Side-chain swaps in a nanobody against universal stress protein F

The target is universal stress protein F from Alphaproteobacteria, possibly a single domain of it: MFKSILVPVAPDHPERLEEQLAIARALAGDDARIAVLSVVETVPLYVAAEVPTVVFERAEDETRAALEKALDGTGLALEVVHGHAPTVILDKMREMAADLVIIRSHKPGLSDWVMGSTAGRVVRHASCSVHVIR

The starting binder is this nanobody, numbered sequentially like the target: EVQLQASGGGFVQPGGSLRLSCAASGSISGIYLVGWFRQAPGKEREFVSAILGTPSGSSYYADSVKGRFTISRDNSKNTVYLQMNSLRAEDTATYYCAPLGTSRSLSGSDYWGQGTQVTVSS

All structures and effects on binding here are a model's best guesses, and none has been measured.

Once G53L is introduced in CDR2, the predicted interaction between binder and target strengthens. The leucine only grazes the target's loop residue D12, as the glycine did. Elsewhere, binder R104 meets target H106, while binder F37 leaves target E50. The contacts at the swapped position do not explain the gain, though leucine may help by making the loop less flexible. This design becomes the incumbent.

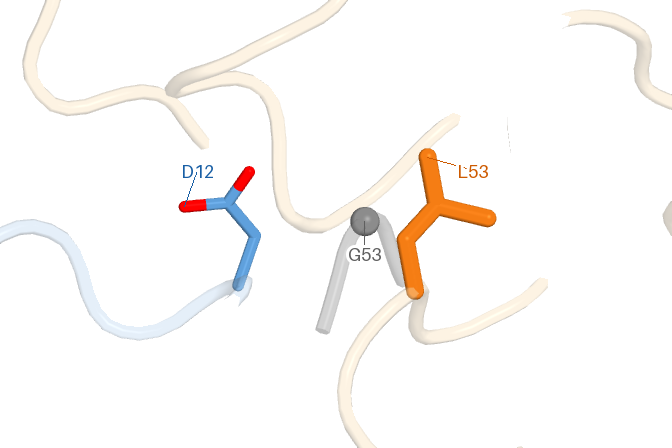
G53L beside target D12, with the old side chain in gray, the new one in orange and target residues in blue. The close-ups each come from a single predicted structure, whose polar contacts are dashed; the text goes by what most predictions agree on, which may be fewer bonds.

From what the model says, L100M in CDR3 likely diminishes binding sharply. The leucine rests against the target's V51, but with methionine the model cannot place the binder reliably, so there are no new contacts to compare. Both side chains are nonpolar, which suggests that the compact, branched shape of leucine matters here. The incumbent stays.

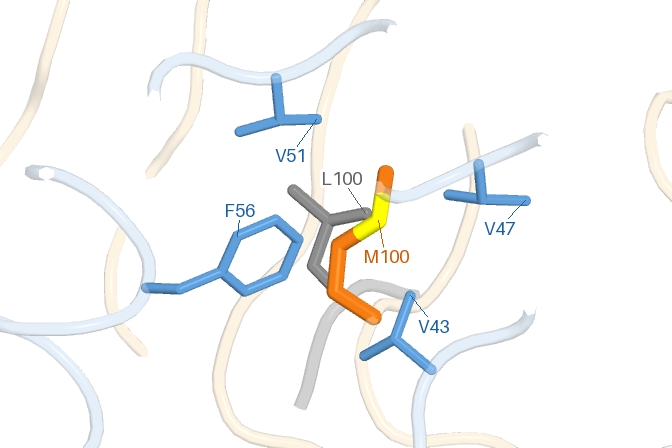
L100M with target V43, V47, V51 and F56.

Should S56D be made in CDR2, predicted recognition of the target will deteriorate severely. The serine hydrogen-bonds to E62 on a target helix. Aspartate instead forms a salt bridge with target R58, and the binder repositions, breaking the CDR1 hydrogen bonds from S29 to target R16 and from G30 to target D12. An acid next to E62 is probably repelled, and the new ion pair does not seem to repay the disruption. The swap is dropped.

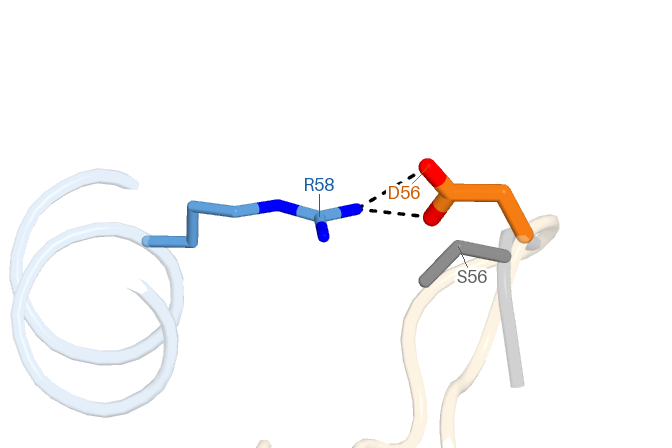
S56D and target R58, with the old binder superimposed on the new pose.

In the L33D+L53I variant, the binder's modelled hold on the target is far weaker, and no dependable binding position emerges. In the incumbent, L33 of CDR1 lies against the target's helical F56 and A59, while L53 merely brushes target D12. A charge on that nonpolar patch is the likelier culprit, but the two swaps are not tested separately. Both leucines remain.

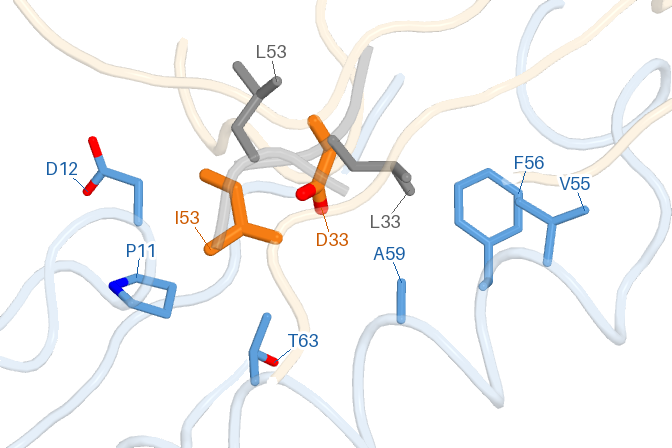
L33D+L53I superimposed on the earlier pose, with target D12, F56, A59 and their neighbours.

Within the binder's CDR3, the L106N+Y111M change greatly decreases predicted affinity. L106 lies against target E41 and V43 and hydrogen-bonds to E41 through its backbone, whereas asparagine keeps no lasting contact. Y111 covers target P44 and V47, while methionine touches Y46 and V47. Binder T102 also loses its packing with target E41. Less nonpolar cover for this stretch of the target is a plausible cause, though the blame cannot be divided. Neither swap is kept.

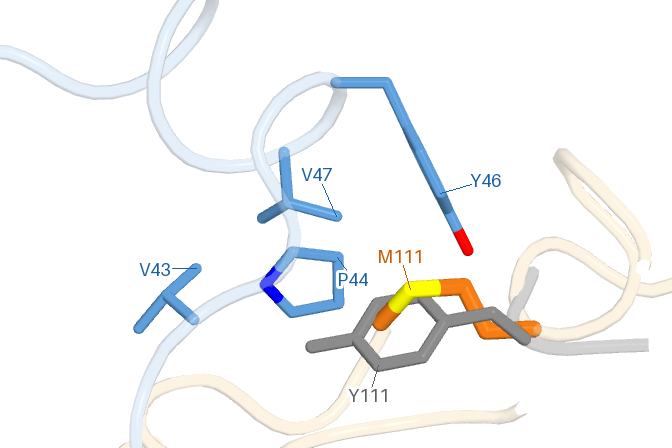
Y111M with target V43, P44, Y46 and V47.

Once G30S+S109L is introduced, the predicted interaction weakens. G30 in CDR1 makes a backbone hydrogen bond to target D12, and serine gives this up for glancing contact with target A10, D12 and S111. Position 109 in CDR3 has no lasting contact as either residue. The bonds from binder S29 to target R16 and binder S105 to target T118 also disappear. This points toward position 30 without proving it responsible, and the incumbent stands.

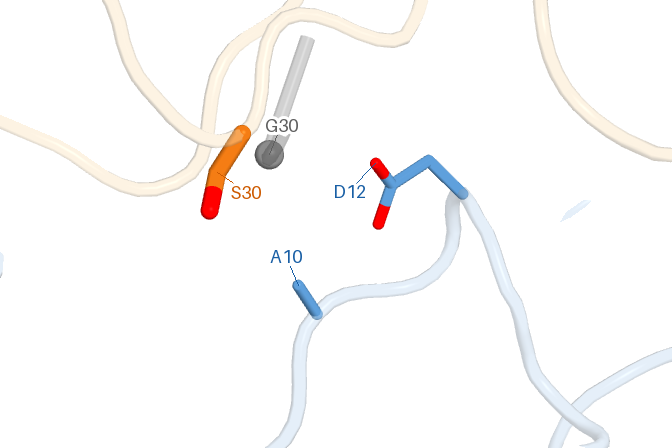
G30S next to target A10 and D12.

From what the model says, Y111E likely diminishes binding by a wide margin. The tyrosine ring in CDR3 sits against target P44 and V47, whereas glutamate finds no stable partner. Binder D110 picks up target Y46, but binder T102 and R104 lose their packing with target E41 and H106. A charged side chain presumably does better in water than against proline and valine. Y111 stays.

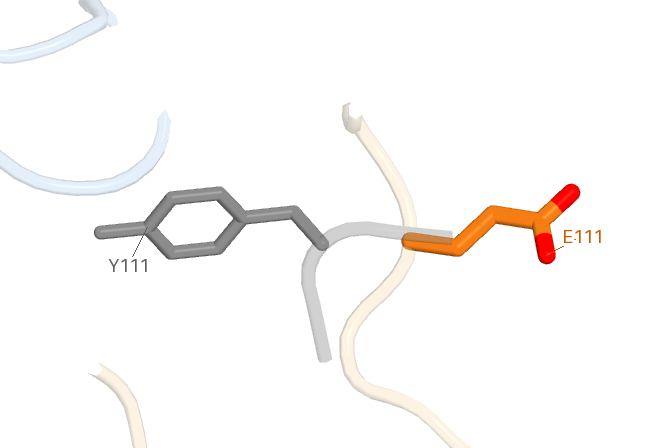
Y111E with the old binder superimposed on the new pose, where no target residue is near enough to draw.

Should G30Y+S58N be made, modelled recognition will deteriorate heavily. Tyrosine trades the glycine's backbone bond to target D12 for contact with target V9, A10, A85 and T118. In CDR2, asparagine keeps the serine's hydrogen bond to target E62 and also leans against it. The binder moves, losing the backbone pairing of its T102 with target E41. The bulky ring is the more obvious suspect, since position 58 keeps its partner, but this is an inference. Both swaps are discarded.

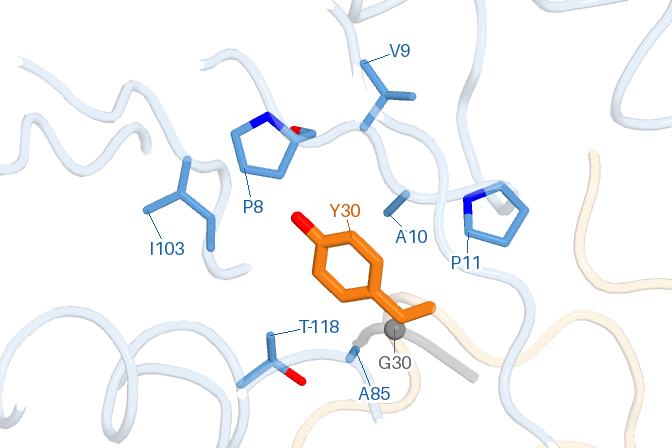
G30Y among target V9, A10, P11, A85 and T118, with the old binder superimposed on the new pose.

In the G30L variant, the predicted hold is much weaker. Leucine touches target A10, but the backbone bond to D12 is gone and the binder again settles differently. Its S29 releases target R16, and its Y32 leaves target D12 and T63. This swap isolates position 30. Serine, tyrosine and leucine all forfeit the same bond, suggesting that CDR1 needs glycine's small size or backbone freedom to approach D12. The incumbent is unchanged.

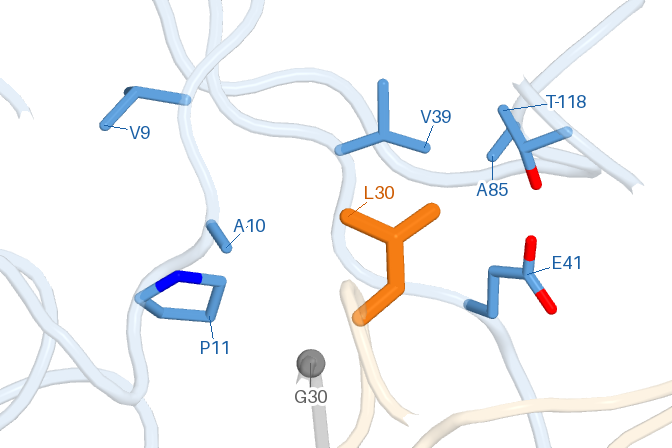
G30L with target V9, A10, P11, E41, A85 and T118.

Within CDR1, the S29D+I31V change increases the binder's predicted affinity. S29 hydrogen-bonds to the target's helical R16 and touches its H106. Aspartate keeps the H106 contact and forms a salt bridge with R16, despite sitting near the like charge of target D12. Position 31 only skims D12 as either isoleucine or valine. The ion pair is the natural explanation, although a contribution from valine cannot be excluded. Both swaps join the incumbent.

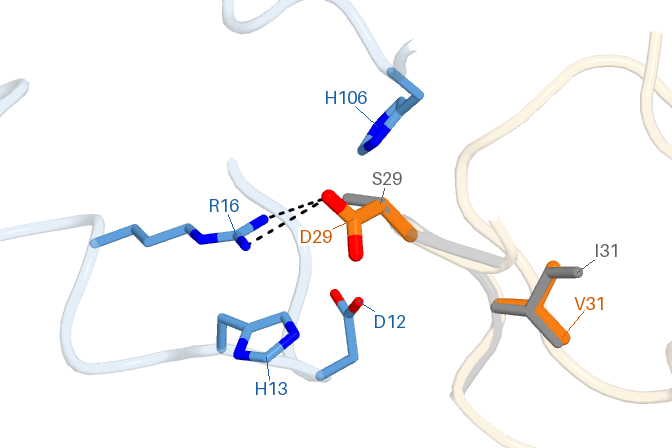
S29D+I31V with target D12, H13, R16 and H106.

Once Y32W is introduced in CDR1, the modelled interaction strengthens. Tyrosine lies against target P11, D12 and T63. Tryptophan keeps these partners and reaches A10 and V40, while binder D29 gains a hydrogen bond to target H13. The larger ring appears to fill more of the space where the target's loop, strand and helix meet. W32 is carried forward.

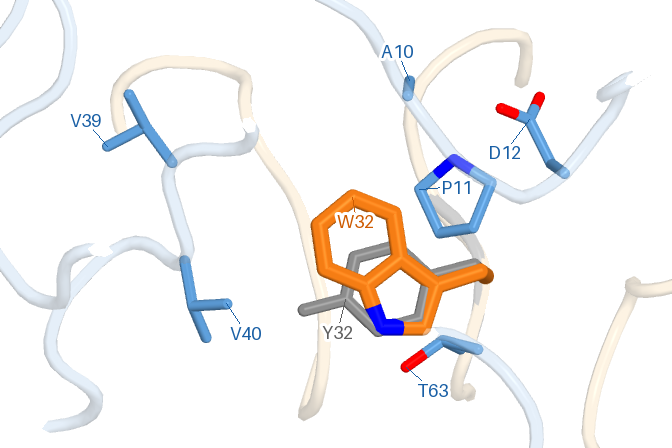
Y32W among target A10, P11, D12, V39, V40 and T63.

From what the model says, S103N in CDR3 likely enhances binding. Serine lightly touches target A10, V39, E41, A85 and T118, and asparagine adds only a faint contact with V9. Farther away, binder F37, T54 and K77 gain target E50, P11 and H13 respectively, while binder L33 and Y111 lose target V55 and P44. A subtle resettling may be responsible, but the contacts give no clear reason. This design is the new incumbent.

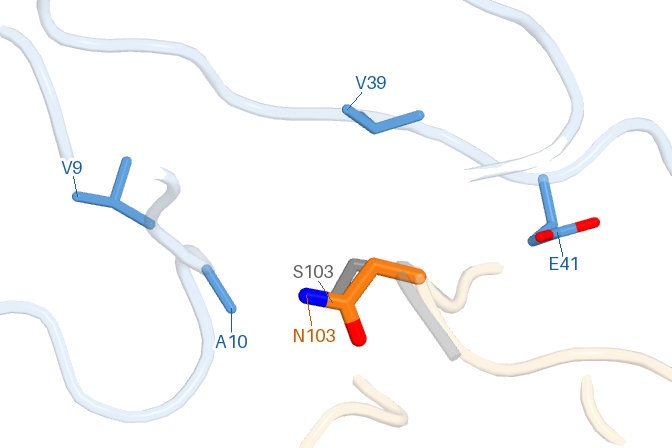
S103N beside target V9, A10, V39 and E41.

Should G30S+R104N be made, predicted recognition will deteriorate markedly. Serine touches target H106 but again lacks the glycine's backbone bond to D12. In CDR3, R104 only brushes target E41, while asparagine hydrogen-bonds to target S117. Binder W32, T54 and K77 lose target A10, P11 and H13 respectively. The result fits the earlier swaps of G30, so the effect of R104N itself is unknown. Neither is adopted.

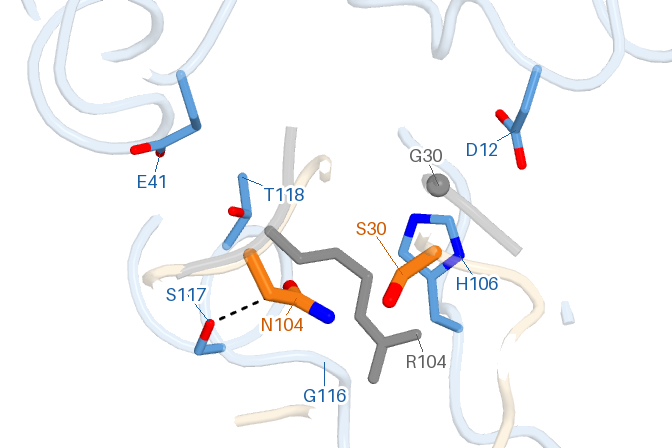
G30S+R104N with target D12, E41, H106, S117 and T118.

In the L52I+S105Y variant, the computed hold is far weaker. Isoleucine in CDR2 keeps the leucine's contacts with target A59 and E62. In CDR3, S105 hydrogen-bonds to the target's helical R121, whereas tyrosine lies against target H84 and bonds to E41 through its backbone. Binder W32 loses target A10, and binder W112 loses target Y46. Replacing a small polar anchor with a ring may unsettle the fit, though isoleucine's different branching could also matter. The incumbent holds.

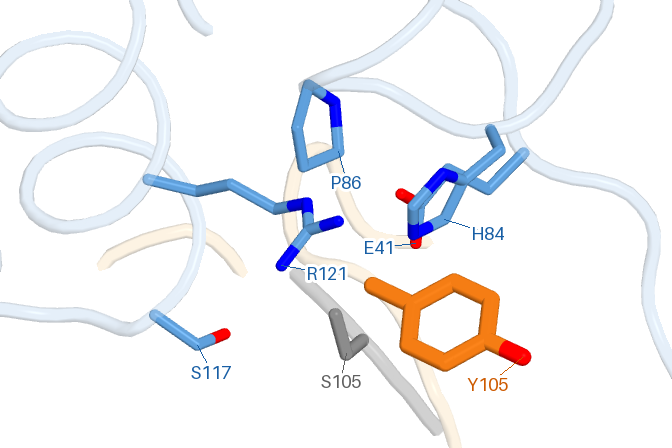
S105Y with target E41, H84, P86, S117 and R121.

Within the binder, the W32Y change decreases predicted affinity. Tyrosine retains target P11, D12 and T63 but no longer reaches A10 or V40, and binder D29 loses its bond to target H13. Binder N103 takes up contact with A10, apparently without making up the difference. Reversing the earlier swap thus supports the value of the larger ring, and W32 stays.

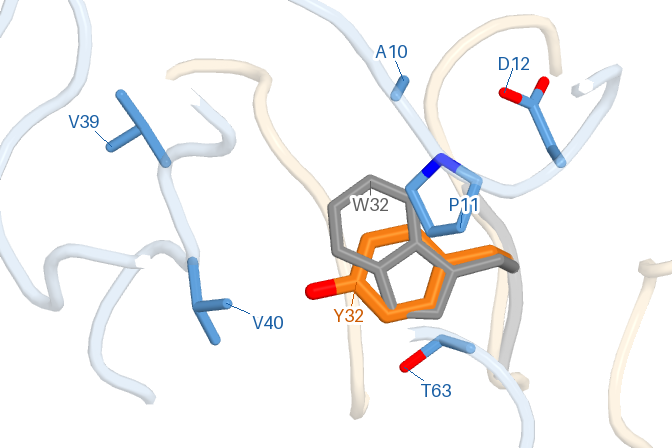
W32Y among target A10, P11, D12, V39, V40 and T63.

The best design overall carries S29D+I31V+Y32W+G53L+S103N. It has a confidently modelled interface and is predicted to bind far better than the starting nanobody. Its sequence is: EVQLQASGGGFVQPGGSLRLSCAASGSIDGVWLVGWFRQAPGKEREFVSAILLTPSGSSYYADSVKGRFTISRDNSKNTVYLQMNSLRAEDTATYYCAPLGTNRSLSGSDYWGQGTQVTVSS

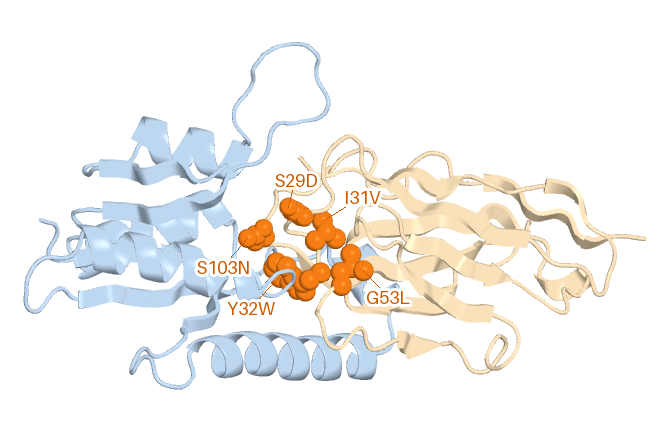
The whole final complex, with the target in pale blue, the binder in pale orange and side chains that differ from the start as orange spheres.

Against this target, the predictions favor a CDR1 fitted closely to the loop from A10 to H13. That means glycine at binder position 30 for the backbone bond to target D12, tryptophan at 32 reaching target A10 and V40, and probably aspartate at 29 facing target R16 and H13. They also favor L53 and N103 in the binder, for reasons the contacts leave unclear.

The preferred designs cover the target's nonpolar patches with leucines and rings: binder L100 on target V51, Y111 on V47 and, on less direct evidence, L33 on F56 and A59. They keep small, neutral hydrogen-bonding side chains at binder positions 56 and 58 for target E62, and at 105 for target R121. The predictions argue against any side chain at position 30, methionine at 100, an acid beside target E62 and charges on the nonpolar patches. A new salt bridge or extra packing appears to pay only when the existing anchors stay in place.